The binder covers a surface of L-rhamnose mutarotase from a Dehalococcoidia bacterium where helices lie beside strands and their connecting loops. It is a helical minibinder of 83 residues.

Target: MRGEQPFILLRARVKDDRATFSAWFRSQHLREVAKIPGISSVQWGETREGTMLGVYCFEDARAMQGSFGSAEAAYARGMWASWSDKLDEFSVEMHFALTPPTMTLSVN

Starting binder: MIEELIEELREIYERNKEYGPDDVDDILPFLFDVLLIAYRMIKDPEKRKKAKKKILSFFREIAKESGSPEDEKLYEEYKKKLR

In silico complex, binder last:
């Protein structure tokens, strides 16, 4: 089962204090996510509407399965406690890619 | 919001099971914590009450599917966090 690399897409937005949230997300949250065993890359983006995007790629499906129970993953989830009542958007999706998605393919 | 998130988390749970039996139950704290975060976003008391019912139904359904005493204990722990 080679060729698939699962990734999680996280979307999060706050009602107020977006600059503070963006700085925290990029510098604090993603730093801790990068420590999670089995994660191969951590990428981020921000939409025009101020939604932070986290793209957490795993080495493979097995690595993803094993990462959920790690202490590092639990810590990263717990960091949301200081923001949860300030959020107006929060979602997670799981996706699969055979290669890094994506933007370079649109140049054809 | 809560219903759509539960659907996504159910899909994540089912896909995780397809990768093998090892660490299958390790995903439960992730699923439950994500729903706790979303639950805390809800301010309206009636919407919060309805969301709590849906979240607990999901937690219980997942815990029963595994059949493990450890997962039933986890359900009880998370049920307390929804107060």
């Amino acid at each position: 089962m080679r060729g698939e690399q699962p990734f999680i897409l996280l979307r999060a937005r706050v009602k107020d204090d977006r600059a503070t949230f963006s700085a925290w997300f990029r510098s604090q949250h993603l730093r801790e996510v990068a420590k999670i065993p089995g994660i191969s890359s951590v990428q981020w983006g921000e939409t025009r509407e101020g939604t932070m995007l986290g793209v957490y790629c795993f080495e493979d499906a097995r690595a993803m399965q094993g990462s959920f129970g790690s202490a590092e993953a639990a810590y990263a989830r717990g960091m949301w406690a200081s923001w949860s009542d300030k959020l107006d958007e929060f979602s997670v999706e799981m996706h699969f890619a055979l290669t890094p998605p994506t933007m370079t393919l649109s140049v054809n | 919001m809560i219903e759509e998130l539960i659907e996504e988390l159910r899909e994540i749970y089912e896909r995780n099971k397809e990768y093998g039996p090892d660490d299958v139950d390790d995903i439960l704290p992730f699923l439950f914590d994500v729903l706790l975060i979303a639950y805390r976003m809800i301010k309206d008391p009636e919407k919060r009450k309805k969301a709590k019912k849906k979240i607990l139904s999901f937690f219980r359904e997942i815990a029963k599917e595994s059949g493990s005493p450890e997962d039933e204990k986890l359900y009880e722990e998370y049920k307390k966090k929804l107060r």

Every structure here is predicted, and each verdict on binding is computed from those models, not measured. Each step edits the current lead, the best binder so far.

## Step 1: Positions 19, 20, 30 and 41

What do Y19M, G20F, F30L and M41K do together? On the target, the binder's Tyr19 touches Ala61, Met64 and Phe96, Gly20 hydrogen-bonds to Gln65, Phe30 meets Ile8, Phe68 and Arg77, and Met41 lies along residues 87–90.

They give a predicted gain and become the current lead. The binder shifts, bringing Met19 to target Phe96 and Met103, Phe20 to Ala61, Arg62, Gln65 and Phe96, and Leu30 to Phe68, Arg77, Met94 and Leu105. Lys41 hydrogen-bonds to the target's Leu87 backbone. Added nonpolar contact may help, though no edit is isolated.

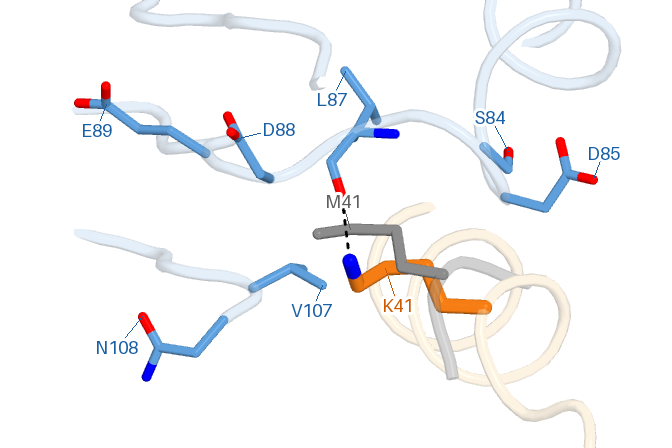
M41K near target Leu87 and Val107, with the old side chain gray, the new orange and the target blue. Only one of the repeated predictions is pictured each time, with dashes for its possible hydrogen bonds; the text counts only contacts that most of the models share.

## Step 2: Positions 38 and 78

How do A38L and Y78P fare, given that Ala38 rests on target Val107 and Tyr78 grazes target Arg77?

The prediction is essentially unchanged, so the lead stays. Leu38 meets the same valine and Pro78 has no steady contact, suggesting that neither adds anything.

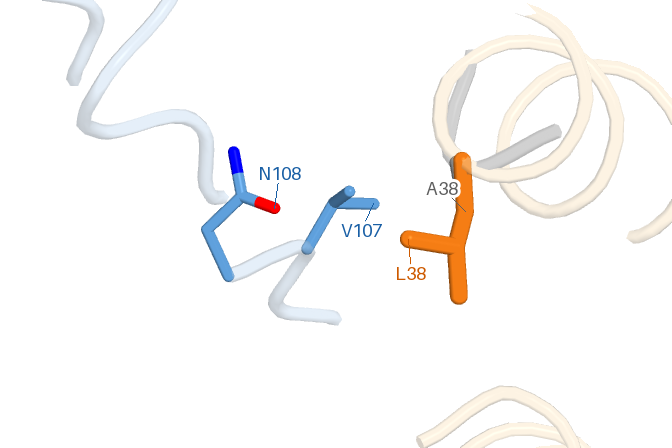
A38L beside target Val107 and Asn108.

## Step 3: Position 15

Arg15 hydrogen-bonds to the target's Thr102 backbone and leans on Met103. What does R15A do?

It makes no real predicted difference and is set aside. Ala15 only brushes target Met103, so the arginine's contacts seem dispensable.

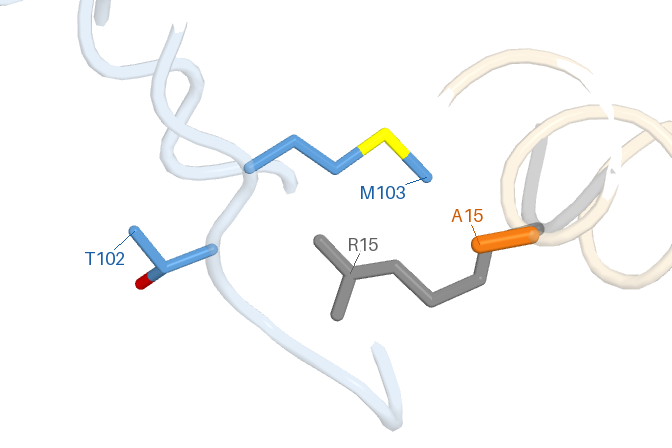
R15A beside target Thr102 and Met103.

## Step 4: Positions 20, 24, 29 and 33

What about F20T, V24S, P29E and D33Y? Phe20 covers target Ala61, Arg62, Gln65 and Phe96, Val24 and Pro29 make glancing contacts, and Asp33 forms a salt bridge with target Arg77.

A large predicted loss follows, with no reliable placement of the binder. Removing the ring or the salt bridge could each be responsible.

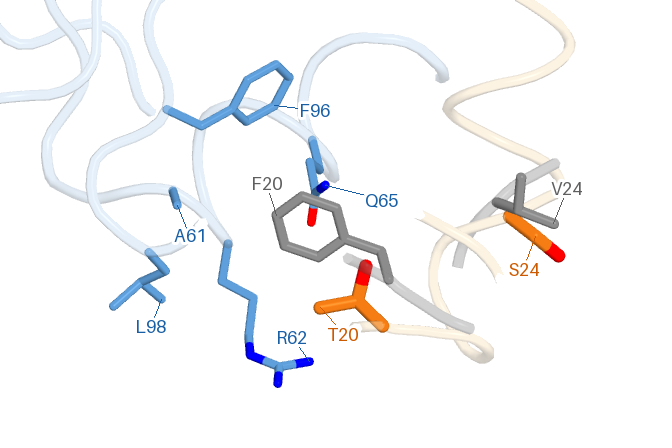
F20T and V24S near target Arg62, Gln65 and Phe96.

## Step 5: Position 40

Does R40L matter, where the arginine lies against target Ala81 and Ser84?

Predicted binding holds level, and the lead is kept. Leu40 still reaches target Ala81, so the charge appears unnecessary.

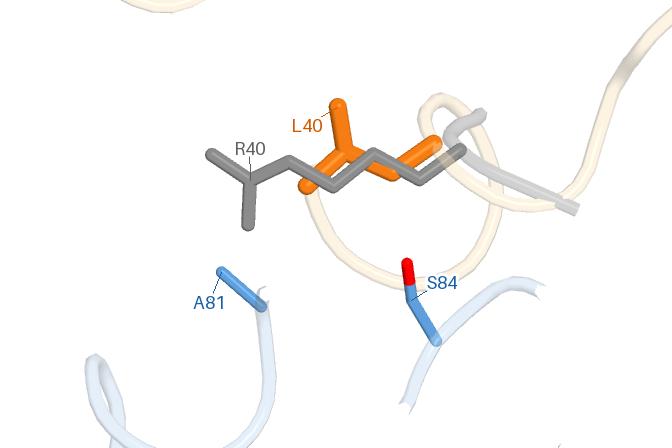
R40L beside target Ala81 and Ser84.

## Step 6: Positions 15, 20, 24 and 40

What comes of R15I, F20K, V24P and R40Y? The old residues sit, respectively, at target Thr102 and Met103, in the patch around Phe96, just within reach of Gln65, and on Ala81 and Ser84.

The predicted loss is large, and the docking uncertain. Lys20 is one suspect, since it would put positive charge near target Arg62.

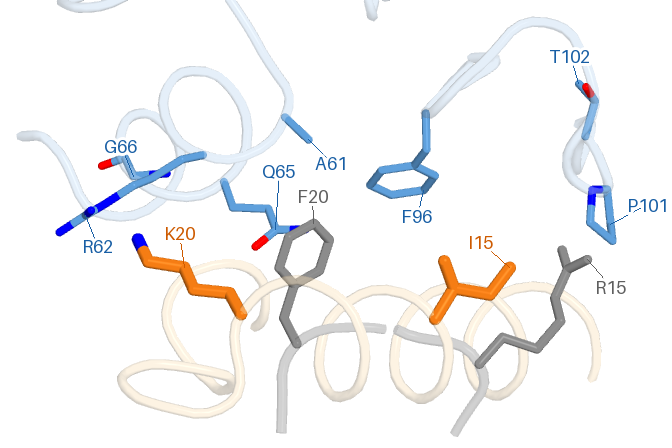
F20K and R15I near target Arg62, Phe96 and Thr102.

## Step 7: Position 20

Can F20M alone reproduce the ring's contact with target Ala61, Arg62, Gln65 and Phe96?

It brings a large predicted loss and no dependable pose. Methionine is nonpolar too, so the site probably favors the ring's flat, rigid shape.

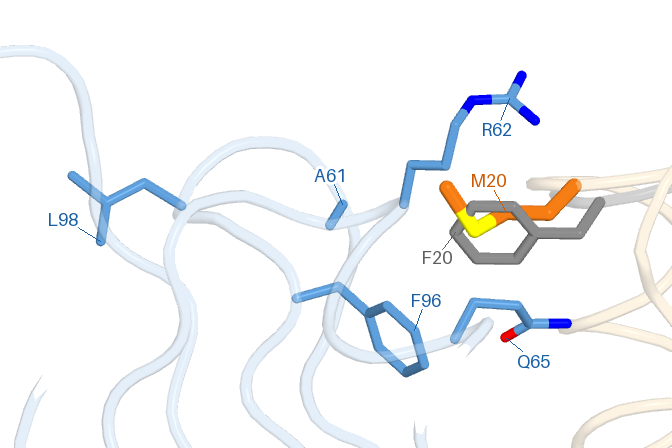
F20M near target Ala61, Arg62, Gln65 and Phe96.

## Step 8: Positions 9, 26, 38 and 43

How does the binder take L9D, D26N, A38D and K43R? Leu9 touches target Leu105, Asp26 shares a backbone hydrogen bond with target Gly69, Ala38 meets target Val107, and Lys43 pairs with target Asp85.

The model cannot settle on a pose, and the predicted loss is large. Placing two aspartates against nonpolar side chains may be the cost.

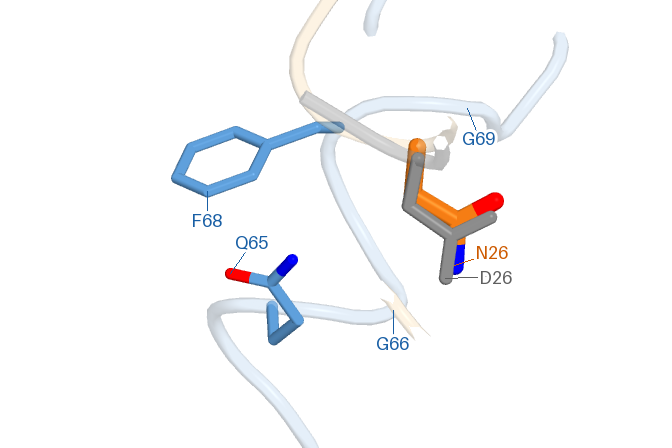
D26N near target Gln65 and Gly69, with the variant overlaid on the earlier pose.

## Step 9: Position 26

What happens with D26G, at the residue whose backbone bonds to target Gly69?

A predicted gain makes this the current lead. Gly26 itself hardly touches the target, but binder Asp22 now forms a salt bridge with target Arg62, Asp23 gains a hydrogen bond to target Gln65, and Pro29 settles on target Phe68. Dropping the side chain may let its neighbors fit better.

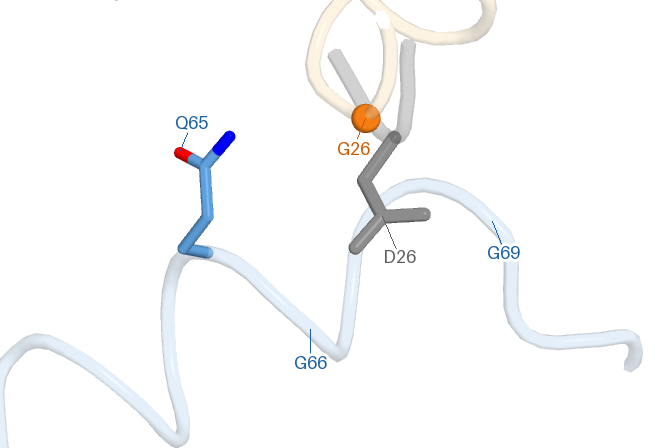
D26G beside target Gln65, Gly66 and Gly69.

## Step 10: Position 8

Glu8 skims target Ser106. Does reversing its charge with E8K register?

The prediction stays flat, and the edit is dropped. Lys8 finds no lasting partner, as might be expected at the rim of an interface.

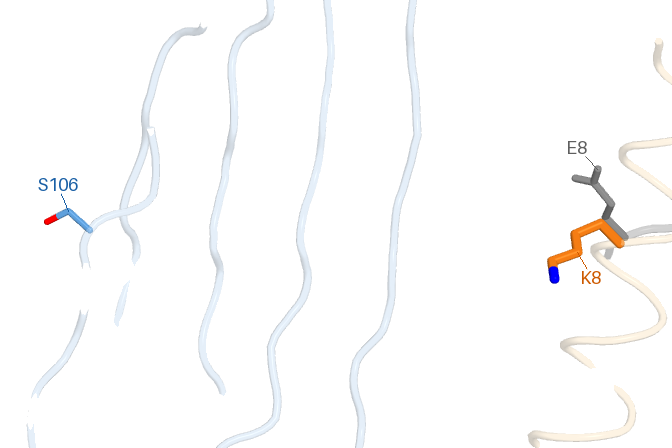
E8K near target Ser106.

## Step 11: Positions 9 and 30

Leu9 rests on target Leu105, and Leu30 on target Phe68, Met94 and Leu105. What do L9S and L30M change?

The pair yields a predicted gain and is carried forward. Ser9 nearly loses contact, while Met30 lies against target Phe68 and Arg77. Binder Leu5, Ile12 and Met19 pick up target Leu105, Met94 and Leu98, respectively. This repacking may explain the result, but neither edit can be credited separately.

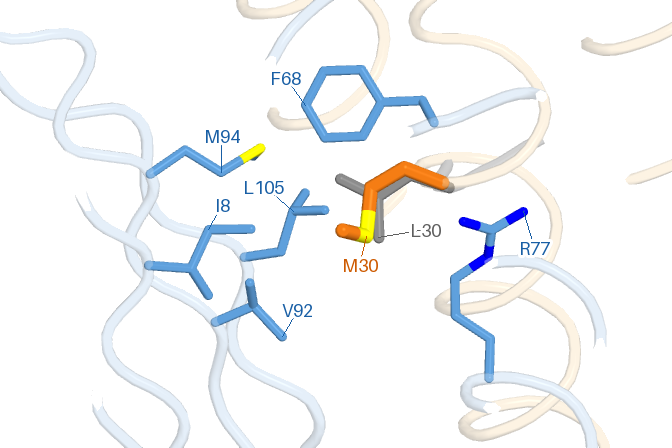
L30M among target Phe68, Arg77, Met94 and Leu105.

## Step 12: Position 30

How does M30D fare in the methionine's place against target Phe68 and Arg77?

It causes a large predicted loss, leaving no trustworthy pose. Although an arginine is nearby, burying a carboxylate in these mostly nonpolar surroundings is probably too costly.

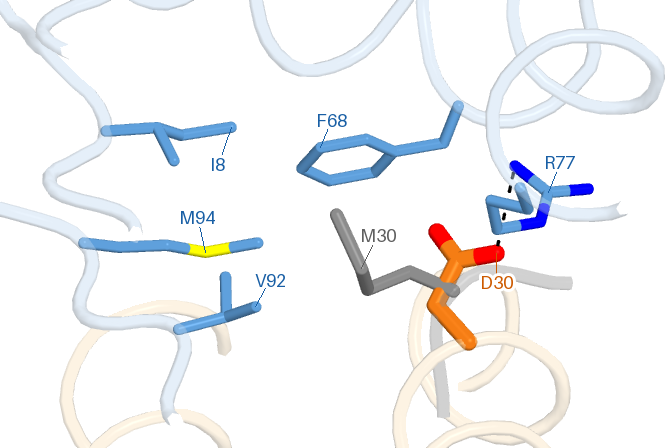
M30D near target Ile8, Phe68, Arg77 and Val92.

## Step 13: Positions 9, 12, 15 and 23

What follows from S9K, I12M, R15M and D23R? Ser9 grazes target Leu105, Ile12 covers target Met94, Met103 and Leu105, Arg15 lies along target Pro100, Thr102 and Met103, and Asp23 hydrogen-bonds to target Gln65.

A large predicted loss results, with the binder's position unresolved. Arg23 might be repelled by target Arg62, though the four effects cannot be separated.

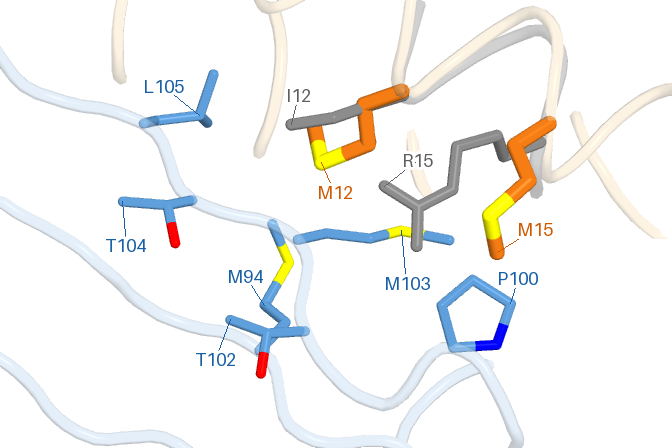
R15M and I12M near target Pro100, Met103 and Leu105, with the variant overlaid on the earlier pose.

## Step 14: Position 12

What does I12S do to a residue spanning target Met94, Met103 and Leu105?

Predicted binding barely moves, so Ile12 stays. Ser12 keeps only target Met103, but binder Glu8 reaches target Leu105 and the Ser106 backbone, and Ile27 reaches target Met94, perhaps compensating.

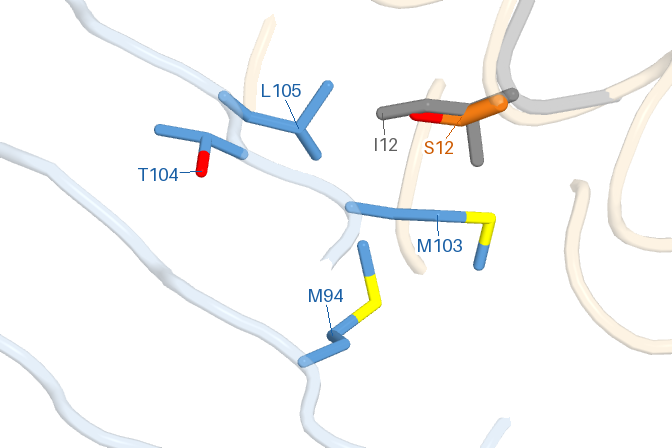
I12S beside target Met94, Met103 and Leu105.

## Step 15: Positions 8, 20, 29 and 38

How do E8I, F20L, P29I and A38L combine? Glu8 skirts target residues 104–106, Phe20 occupies its patch by target Phe96, Pro29 touches target Phe68, and Ala38 target Val107.

Together they give a large predicted loss. Leu20 keeps target Ala61, Arg62 and Gln65 but misses Phe96, Ile29 makes only faint contact, Ile8 makes no steady one, and Leu38 moves to target Phe90. The missing ring plausibly contributes.

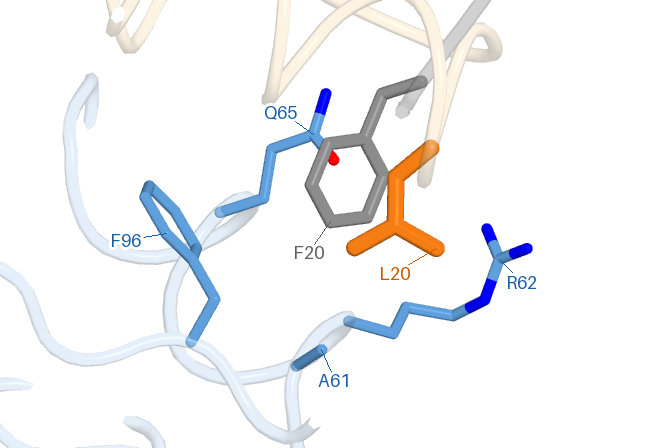
F20L near target Ala61, Arg62, Gln65 and Phe96.

## Step 16: Position 23

Asp23 bonds to target Gln65 through both backbone and side chain. What is the effect of D23Y?

The outcome is a large predicted loss. Tyr23 lies on target Arg62 and Gln65 and keeps the backbone bond, but the side-chain bond goes, and binder Met30 leaves target Arg77. A small acidic residue seems to suit this polar spot better than a bulky ring.

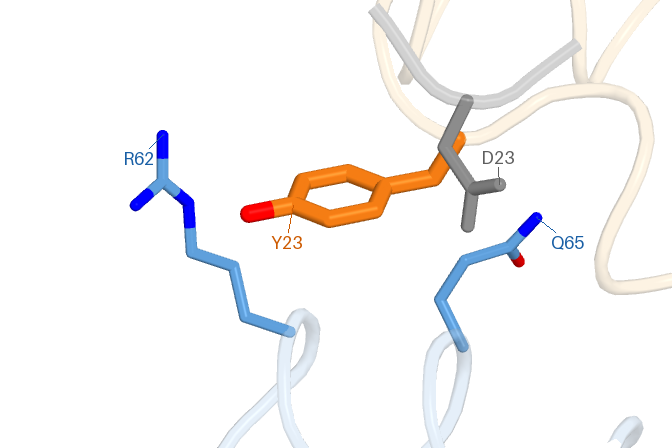
D23Y beside target Arg62 and Gln65.

## Step 17: Positions 8, 12, 15 and 30

What do E8F, I12Y, R15N and M30W produce? The first three sites line the target's stretch from Pro100 to Ser106, while Met30 meets target Phe68 and Arg77.

No convincing complex emerges, and the predicted loss is large. Three new aromatic side chains may overcrowd the interface.

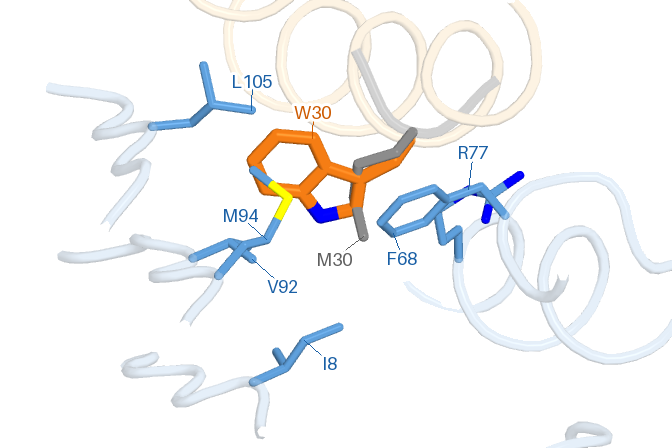
M30W near target Phe68, Arg77 and Met94, with the variant overlaid on the earlier pose.

## Step 18: Position 20

Phe20 spans target Ala61, Arg62, Gln65 and Phe96. How does F20E compare?

It suffers a large predicted loss. Glu20 only grazes target Gln65 and forms no salt bridge with Arg62, so its charge apparently does nothing to replace the ring's packing.

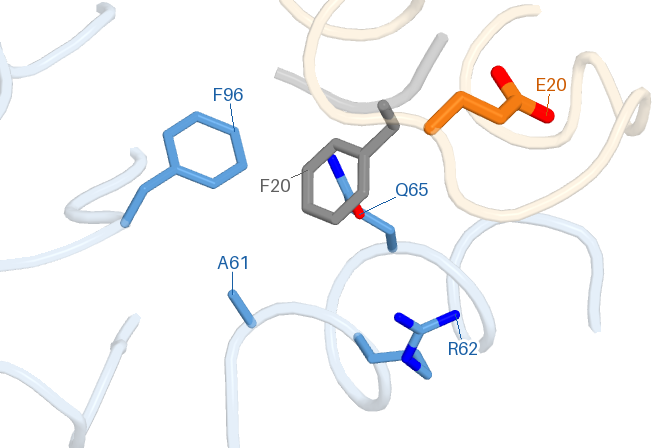
F20E near target Ala61, Arg62, Gln65 and Phe96.

## What the target wants

The best design comes from step 11 and carries L9S, Y19M, G20F, D26G, F30M and M41K. It shows a large predicted gain over the start, with a confidently modelled interface.

Best binder: MIEELIEESREIYERNKEMFPDDVDGILPMLFDVLLIAYRKIKDPEKRKKAKKKILSFFREIAKESGSPEDEKLYEEYKKKLR

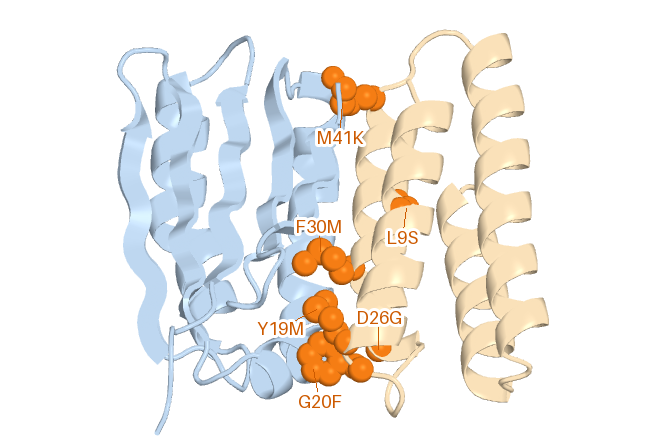
The final complex, with the target pale blue, the binder pale orange and the changed side chains as orange spheres.

The predictions most clearly favor phenylalanine at binder position 20, against target Ala61, Arg62, Gln65 and Phe96; both methionine and glutamate lose heavily there. They also favor aspartate over tyrosine at 23, facing target Gln65, and glycine over aspartate at 26. Position 30 suits an uncharged side chain such as methionine, against target Phe68 and Arg77.

Other modelled contacts support these, though none is tested alone. Binder Asp22 and Asp33 pair with target Arg62 and Arg77, and Lys41 bonds to the target's Leu87 backbone. Binder Met19 covers target Phe96, Leu98 and Met103, Ile37 meets target Trp80 and Phe90, and Leu5, Leu31 and Val34 gather around target Leu105.

Binder positions 8, 12, 15 and 40 each tolerate the single edit tried. The predictions argue against giving up the ring at 20, placing a bulky ring at 23, or putting negative charge at 30.